The target is a non-specific serine/threonine protein kinase from Nitrososphaerota, and the sequence used may be one domain of the protein. The binding site combines the face of a helix with the exposed edge of a β-sheet and its neighboring loops.

Target sequence: MKLLTRGAEAAVYLGDWFGEEAVFKVREPKQYRHPVLDSKIRRLRTLHEASFIAEARRLGVATPLIYFVDQERGEIVMQFLHGRRLKEIINDDVGSGADAVERWCREVGRYVARLHLGRIIHGDLTTSNFIVVGDRLALIDFGLAFYSTRLEDRAVDLHLLDMVAESAHHRVAERVTGAVLEGYREVMGEAEAEKVLRQLKEVERRGRYKKQVD

Starting design, a 63-residue minibinder: MKKKLTRKELVELFKELREKKGKSVLIFPGDLSDERKEEILEQLKEAGFKNIFVINESDVKDD

In silico complex, binder last:
Amino acid sequence: MKLLTRGAEAAVYLGDWFGEEAVFKVREPKQYRHPVLDSKIRRLRTLHEASFIAEARRLGVATPLIYFVDQERGEIVMQFLHGRRLKEIINDDVGSGADAVERWCREVGRYVARLHLGRIIHGDLTTSNFIVVGDRLALIDFGLAFYSTRLEDRAVDLHLLDMVAESAHHRVAERVTGAVLEGYREVMGEAEAEKVLRQLKEVERRGRYKKQVD
Amino acid sequence: MKKKLTRKELVELFKELREKKGKSVLIFPGDLSDERKEEILEQLKEAGFKNIFVINESDVKDD
């Protein structure tokens, strides 16, 4: 198996699952926790992530197919998506005049609205977590996802995407955020989207003020 | 016995597993032969996985 990434919580590998290319996401034991507590946390987080991957699909958000889940080993085996990360597509499209940014970022907005209407906060909405496979957008990494209908939580979910647009895609940041918001309104509906967007402006104002004071 | 599930029921299965220590879920793509599925299941048992819930993706339907 080939290591793809190693985070604070889990390691992600590319490997073979009975003839299928697959992603193995493994939550390894943490020595700084009591063993019984560690085992319980890893099992809970593994099952929660699998649940969110499955529920997102029910809501019309494409995610990797789950092949295997083992709670005791903290392991999820899932489909490897053969495609390009949205981050790369946006960066390659800069200066080309093509409408790829608008096309895919509008679909991002539609996906986020579907999750929010389904009471799901993704918690890690970056352009690296969206993968374009042929003509379809997919979303990955539900490891930080949780249930909420709070306006603040929805706004913070979108705010991360705005921050990524500014930091990673500065030249086209307004195009990215504009397209995302357009798709979000399409699915969420104008009235509900406006409430979230007002809260998003408030979240953004608080973040800018804190940076200037410190 | 073959079990048909909605996607909602699949989500609930994952939530319920937290209360049933030692359980795994195996989901097959819809085009594997019964012989191949049995072979995979046996290899997982030999690797030490216990109490495996088996689901065929073709049996999972939208609600």

In the starting design, the binder's first helix lies along the target helix that carries L47, A50, S51 and A54. The binder's first strand pairs with target Y67 and V69 through backbone hydrogen bonds, and its second helix covers target W17, F18 and F68. All structures and outcomes here reflect a computer model's reading of the interface, and none is a laboratory measurement. Each trial is compared with the baseline, the best design up to that point.

Trial 1 changes F to W at binder position 14, which is expected to hurt badly. In the baseline, this first-helix phenylalanine nestles among target A50, S51, A54, I66 and V69. With tryptophan, the binder can no longer be placed reliably. The larger indole probably does not fit the space between the target's helix and strand.

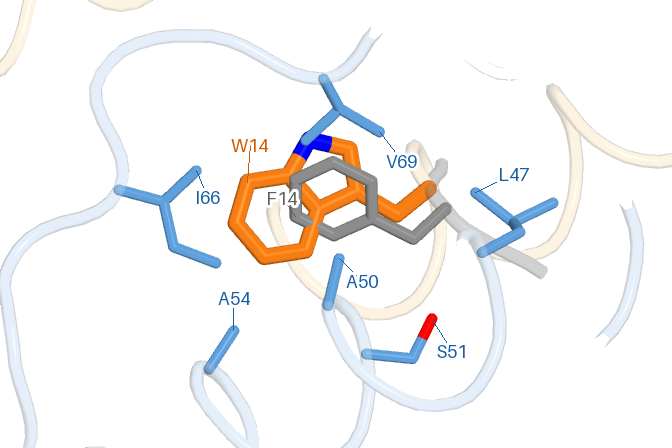
F to W at position 14 beside target A50, S51, A54, I66 and V69, with the old side chain gray, the new one orange and target residues blue. Only one of the repeated predictions is pictured each time, with dashes for its possible hydrogen bonds; the text goes by what most predictions agree on, which may be fewer bonds.

Trial 2 changes K to T at position 23, and this is expected to help greatly. The lysine, in the loop before the binder's first strand, only grazes target D70 and Q71. Threonine makes a backbone hydrogen bond to Q71, perhaps because its short, branched side chain favors a suitable loop shape. Binder R18 and K21 also pick up target R43, while binder S24 loses D70 and A47 loses R73. This design becomes the baseline.

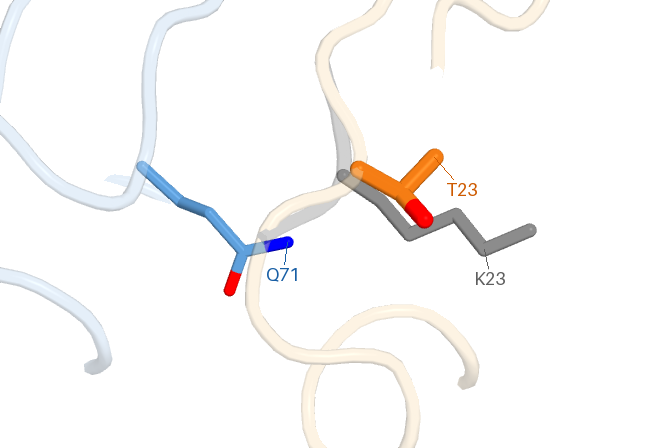
K to T at position 23, with target Q71.

Trial 3 combines L to I at position 17 with R to K at position 36. The pair is expected to hurt considerably. In the first helix, isoleucine gives up leucine's contact with target L47, though it has a backbone hydrogen bond to Q71. In the second, lysine loses arginine's hydrogen bond to the backbone of target F18. Binder F14 also parts from target I66, and K15 from Y147. Even conservative swaps alter shape and reach, but either edit could be responsible.

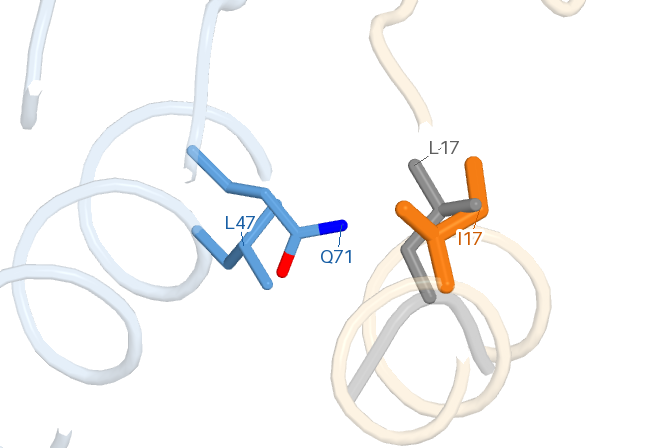
L to I at position 17, with target L47 and Q71.

Trial 4 makes two edits, L to F at position 26 and F to Y at position 49, and is expected to hurt severely. Binder L26, on the first strand, and F49, in a loop, both rest against target F68, with F49 also touching D70. The variant has no dependable placement. Crowding around F68 is a possible cause, although the two edits cannot be separated here.

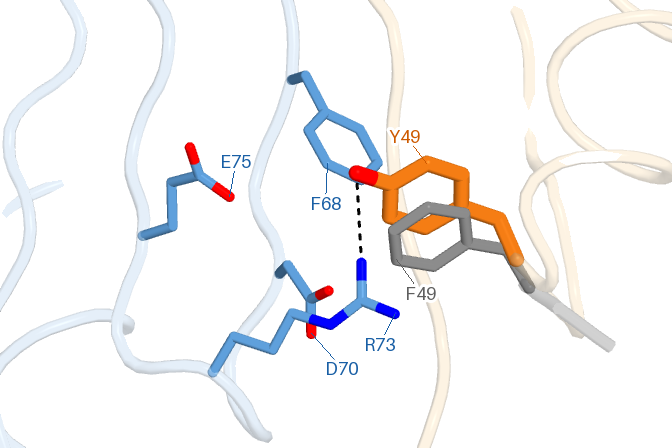
F to Y at position 49, with target F68, D70, R73 and E75.

In trial 5, R to K at position 7 and F to I at position 49 are together expected to help a great deal. The first-helix arginine lies against target R57 and R58, close to R57's positive charge. Lysine keeps only the R58 contact, which may ease repulsion. Isoleucine stays on target F68 but leaves D70, and binder A47 regains its backbone hydrogen bond to R73. Neither edit can take the credit alone, and both enter the baseline.

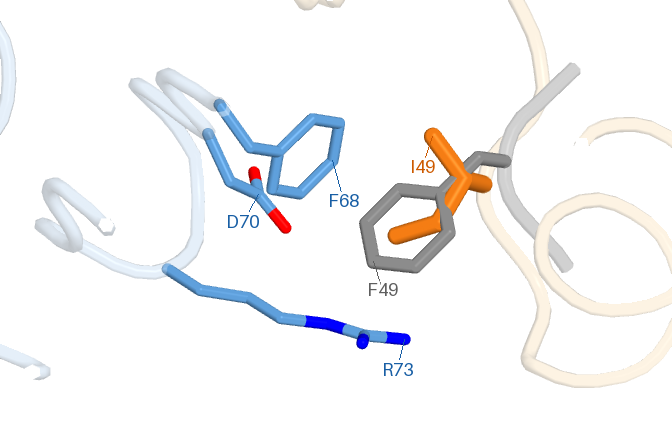
F to I at position 49, with target F68, D70 and R73.

Trial 6, S to T at position 24, is expected to hurt sharply. The serine sits against target F68, just before binder V25 pairs with the target's strand. Adding one methyl group leaves the complex without a trustworthy arrangement, which suggests that there is little room for a branch here.

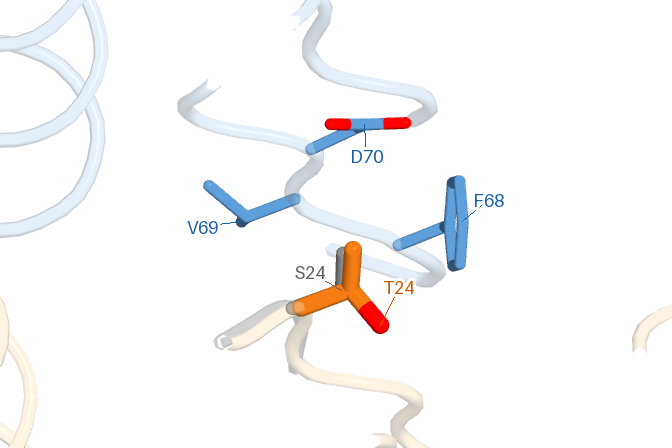
S to T at position 24, with target F68, V69 and D70.

Trial 7 changes K to R at position 20 and is expected to make little difference. Both versions of this loop residue form a backbone hydrogen bond to target Q71. The swap preserves that bond and the positive charge, and the baseline keeps lysine.

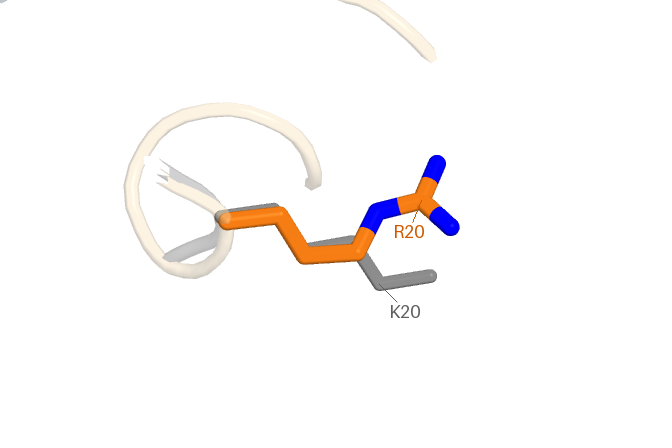
K to R at position 20, with no target residue near enough to be drawn.

Trial 8 pairs L to F at position 26 with A to R at position 47, a combination expected to hurt heavily. Phenylalanine touches target W17 as well as F68. Arginine, in the second helix, adds salt bridges to target D70 and E75 but approaches the like charge of R73. Meanwhile binder I27 loses its side-chain contact with target Y67. New contacts evidently need not improve a design. F26 is shared with trial 4 and may disturb the neighboring strand packing, though it is not tested alone.

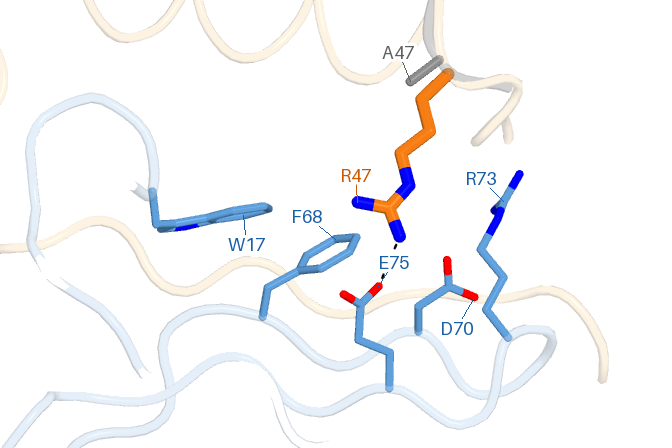
A to R at position 47, with target W17, F68, D70, R73 and E75.

Trial 9, A to H at position 47, is expected neither to help nor to hurt. Histidine keeps alanine's backbone hydrogen bond to target R73, and its ring finds no partner. Elsewhere, binder K21 comes near the like charge of target R43. Alanine stays in the baseline.

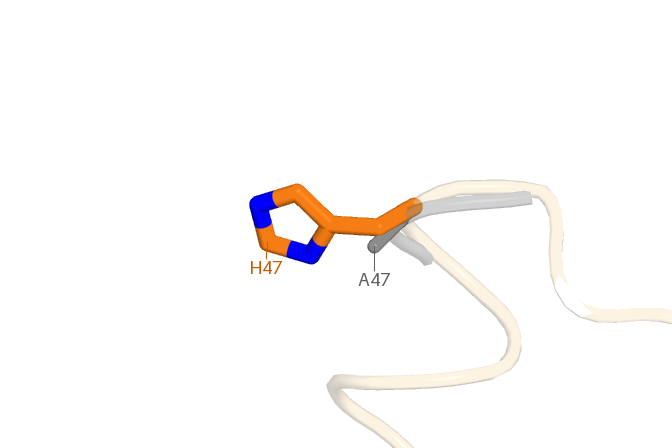
A to H at position 47, with no target residue within drawing range.

Trial 10 edits the first helix twice, with L to A at position 10 and K to Q at position 15. Together they are expected to hurt substantially. Alanine no longer reaches target A54. Glutamine keeps a hydrogen bond to target Y147, adds one to S51 and removes a positive charge near R119, but it lacks lysine's packing against Y147. Binder F14 also loses target I66, and D63 loses its packing with R58. The lost nonpolar contact may outweigh the polar gains.

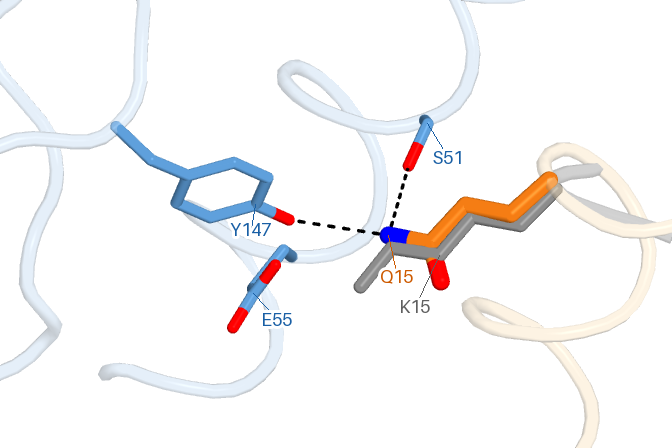
K to Q at position 15, with target S51, E55 and Y147.

Trial 11 combines F to W at position 14 with I to L at position 40, and the result is expected to hurt badly. In the baseline, F14 fills the space between target helix and strand, while I40, in the second helix, leans on target F18. The variant cannot be positioned with any certainty. Tryptophan did this alone in trial 1, so little can be inferred about L40.

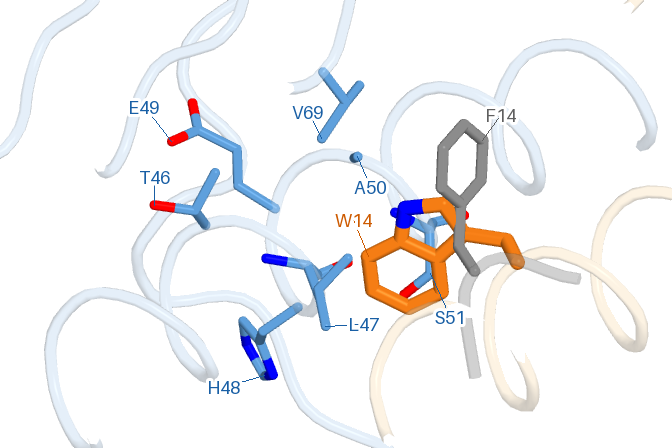
F to W at position 14, laid onto the earlier design's pose, with the target stretch from T46 to S51 and V69.

Trial 12 changes R to H at position 18 and I to Y at position 49, and is expected to help. Histidine, in the first helix, keeps the contact with target L44 but loses the backbone hydrogen bond to R43. It also carries less positive charge beside that arginine. Tyrosine retains target F68 and adds packing and a hydrogen bond with D70, a natural partner for its hydroxyl. Binder L17 gains Q71, while K21 loses R43 and A47 loses R73. The credit cannot be divided, but Y49 is tolerated here, which adds to the suspicion of F26 in trial 4. Both edits join the baseline.

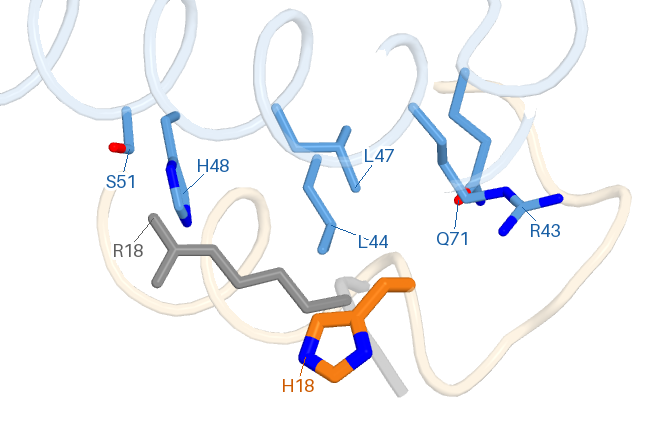
R to H at position 18, with target R43, L44, L47, H48, S51 and Q71.

Trial 13, R to H at position 36, is expected to hurt. Arginine's hydrogen bond to the backbone of target F18 disappears, and histidine makes no lasting contact. Binder Y49 gains target R73 but loses its hydrogen bond to D70, and L10 leaves A54. Lysine also missed the F18 bond in trial 3, so arginine's long reach and guanidinium group seem to matter.

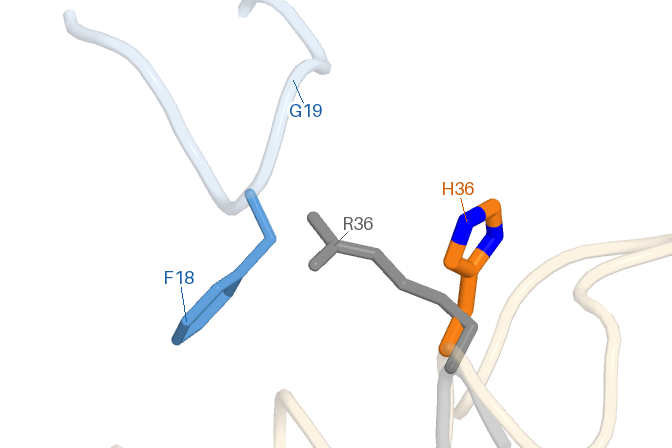
R to H at position 36, with target F18 and G19.

For trial 14, the edits are K to R at position 8 and A to R at position 47, with no appreciable change expected. The first-helix lysine only brushes target R58, whereas arginine lies against it, bringing like charges together. R47 reaches target F18, where alanine has no persistent contact. The effects may be small or may cancel, and neither edit is kept.

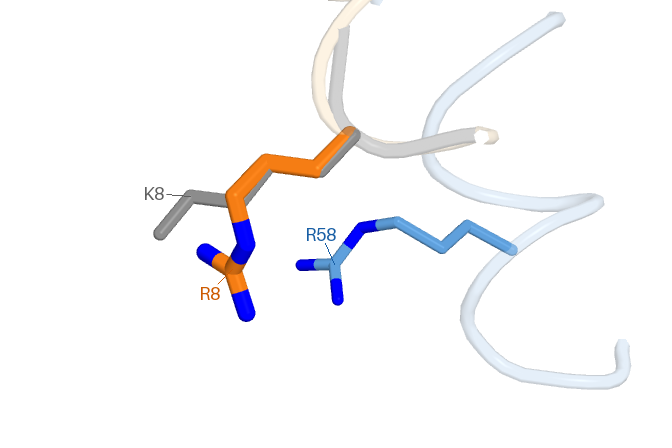
K to R at position 8, with target R58.

Trial 15 joins V to T at position 11 with F to W at position 14. This is expected to hurt severely. The valine rests on target A54 and E55, a helical turn from F14, and the variant has no reliable position on the target. Threonine makes this patch more polar, but tryptophan is enough to account for the outcome.

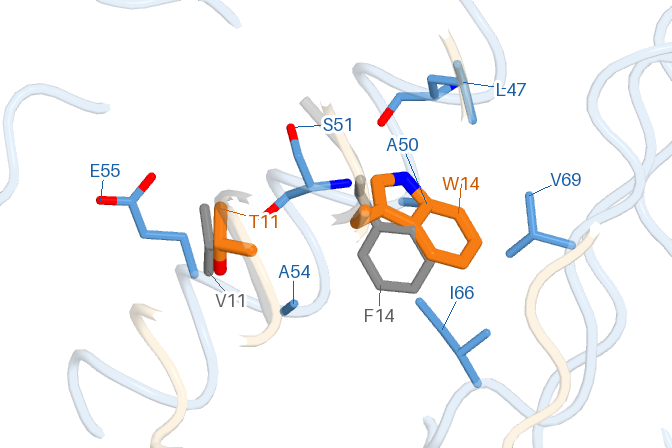
V to T at position 11 and F to W at position 14, laid onto the earlier design's pose, with target A50, S51, A54, E55, I66 and V69.

Trial 16 changes F to L at position 14 and is expected to hurt. Leucine keeps target A50 and S51 but loses A54, I66 and V69, and binder L10 also slips from A54. Leucine appears to underfill the space that tryptophan overfills, leaving phenylalanine the best fit of the three.

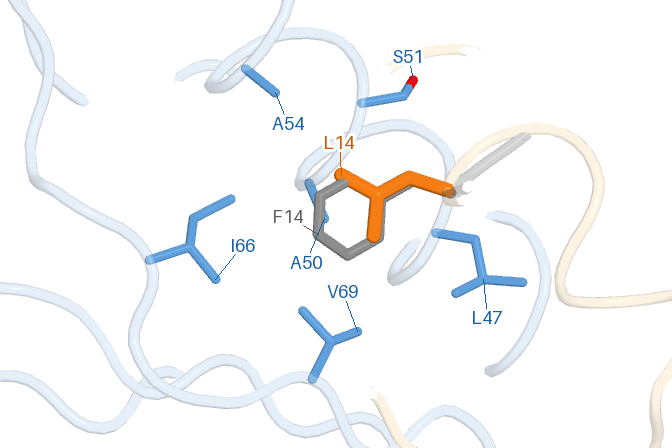
F to L at position 14, with target L47, A50, S51, A54, I66 and V69.

Trial 17 changes L to R at position 32 and S to E at position 58, and is expected to leave matters much as they are. Neither loop residue engages the target consistently in the baseline. Arginine forms a salt bridge with target E20, while glutamate finds no partner. An exposed salt bridge competes with water, which may explain the lack of benefit. The baseline is unchanged.

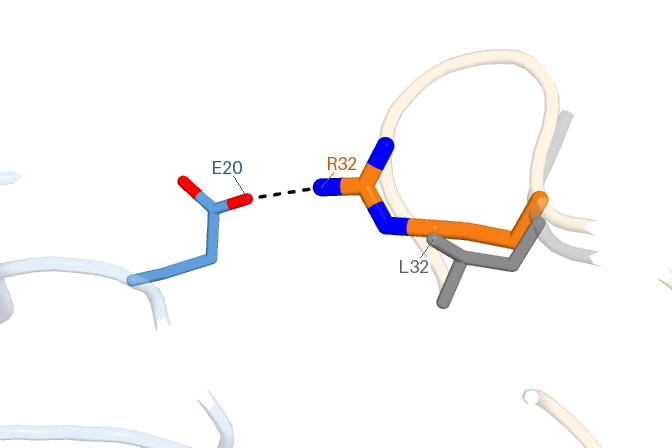
L to R at position 32, with target E20.

The best design overall is the one from trial 12. It differs from the start by R to K at position 7, R to H at position 18, K to T at position 23 and F to Y at position 49. It is predicted to be far better than the starting design, and its interface is modelled with confidence.

Final design: MKKKLTKKELVELFKELHEKKGTSVLIFPGDLSDERKEEILEQLKEAGYKNIFVINESDVKDD

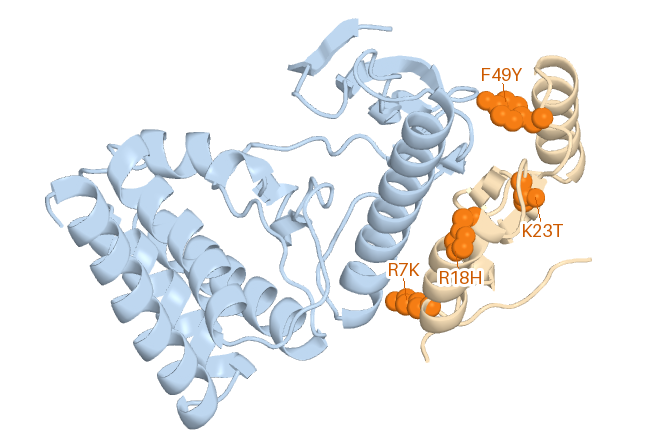
The whole final complex, with the target pale blue, the binder pale orange and the side chains that differ from the start as orange spheres.

The predictions favor a closely fitted nonpolar face on the binder's first helix, centered on phenylalanine at position 14 and flanked by L10, V11 and L17, with K15 against target Y147. Along the target's sheet edge, they favor threonine at binder position 23 and a small serine at 24, leading into the backbone pairing of V25 and I27. Binder L26, I40 and L44 cover the target's aromatic patch, and arginine at 36 reaches the backbone of target F18. K7, H18 and Y49 belong to favored combinations, which suggests limiting positive charge near the target's arginines and offering target D70 a hydrogen-bond partner.

The edits to avoid, by these predictions, are tryptophan or leucine at position 14, threonine at 24, shorter replacements for arginine at 36, and probably phenylalanine at 26. The edits tried at binder positions 8, 20, 32, 47 and 58 bring no expected gain, even where they add salt bridges.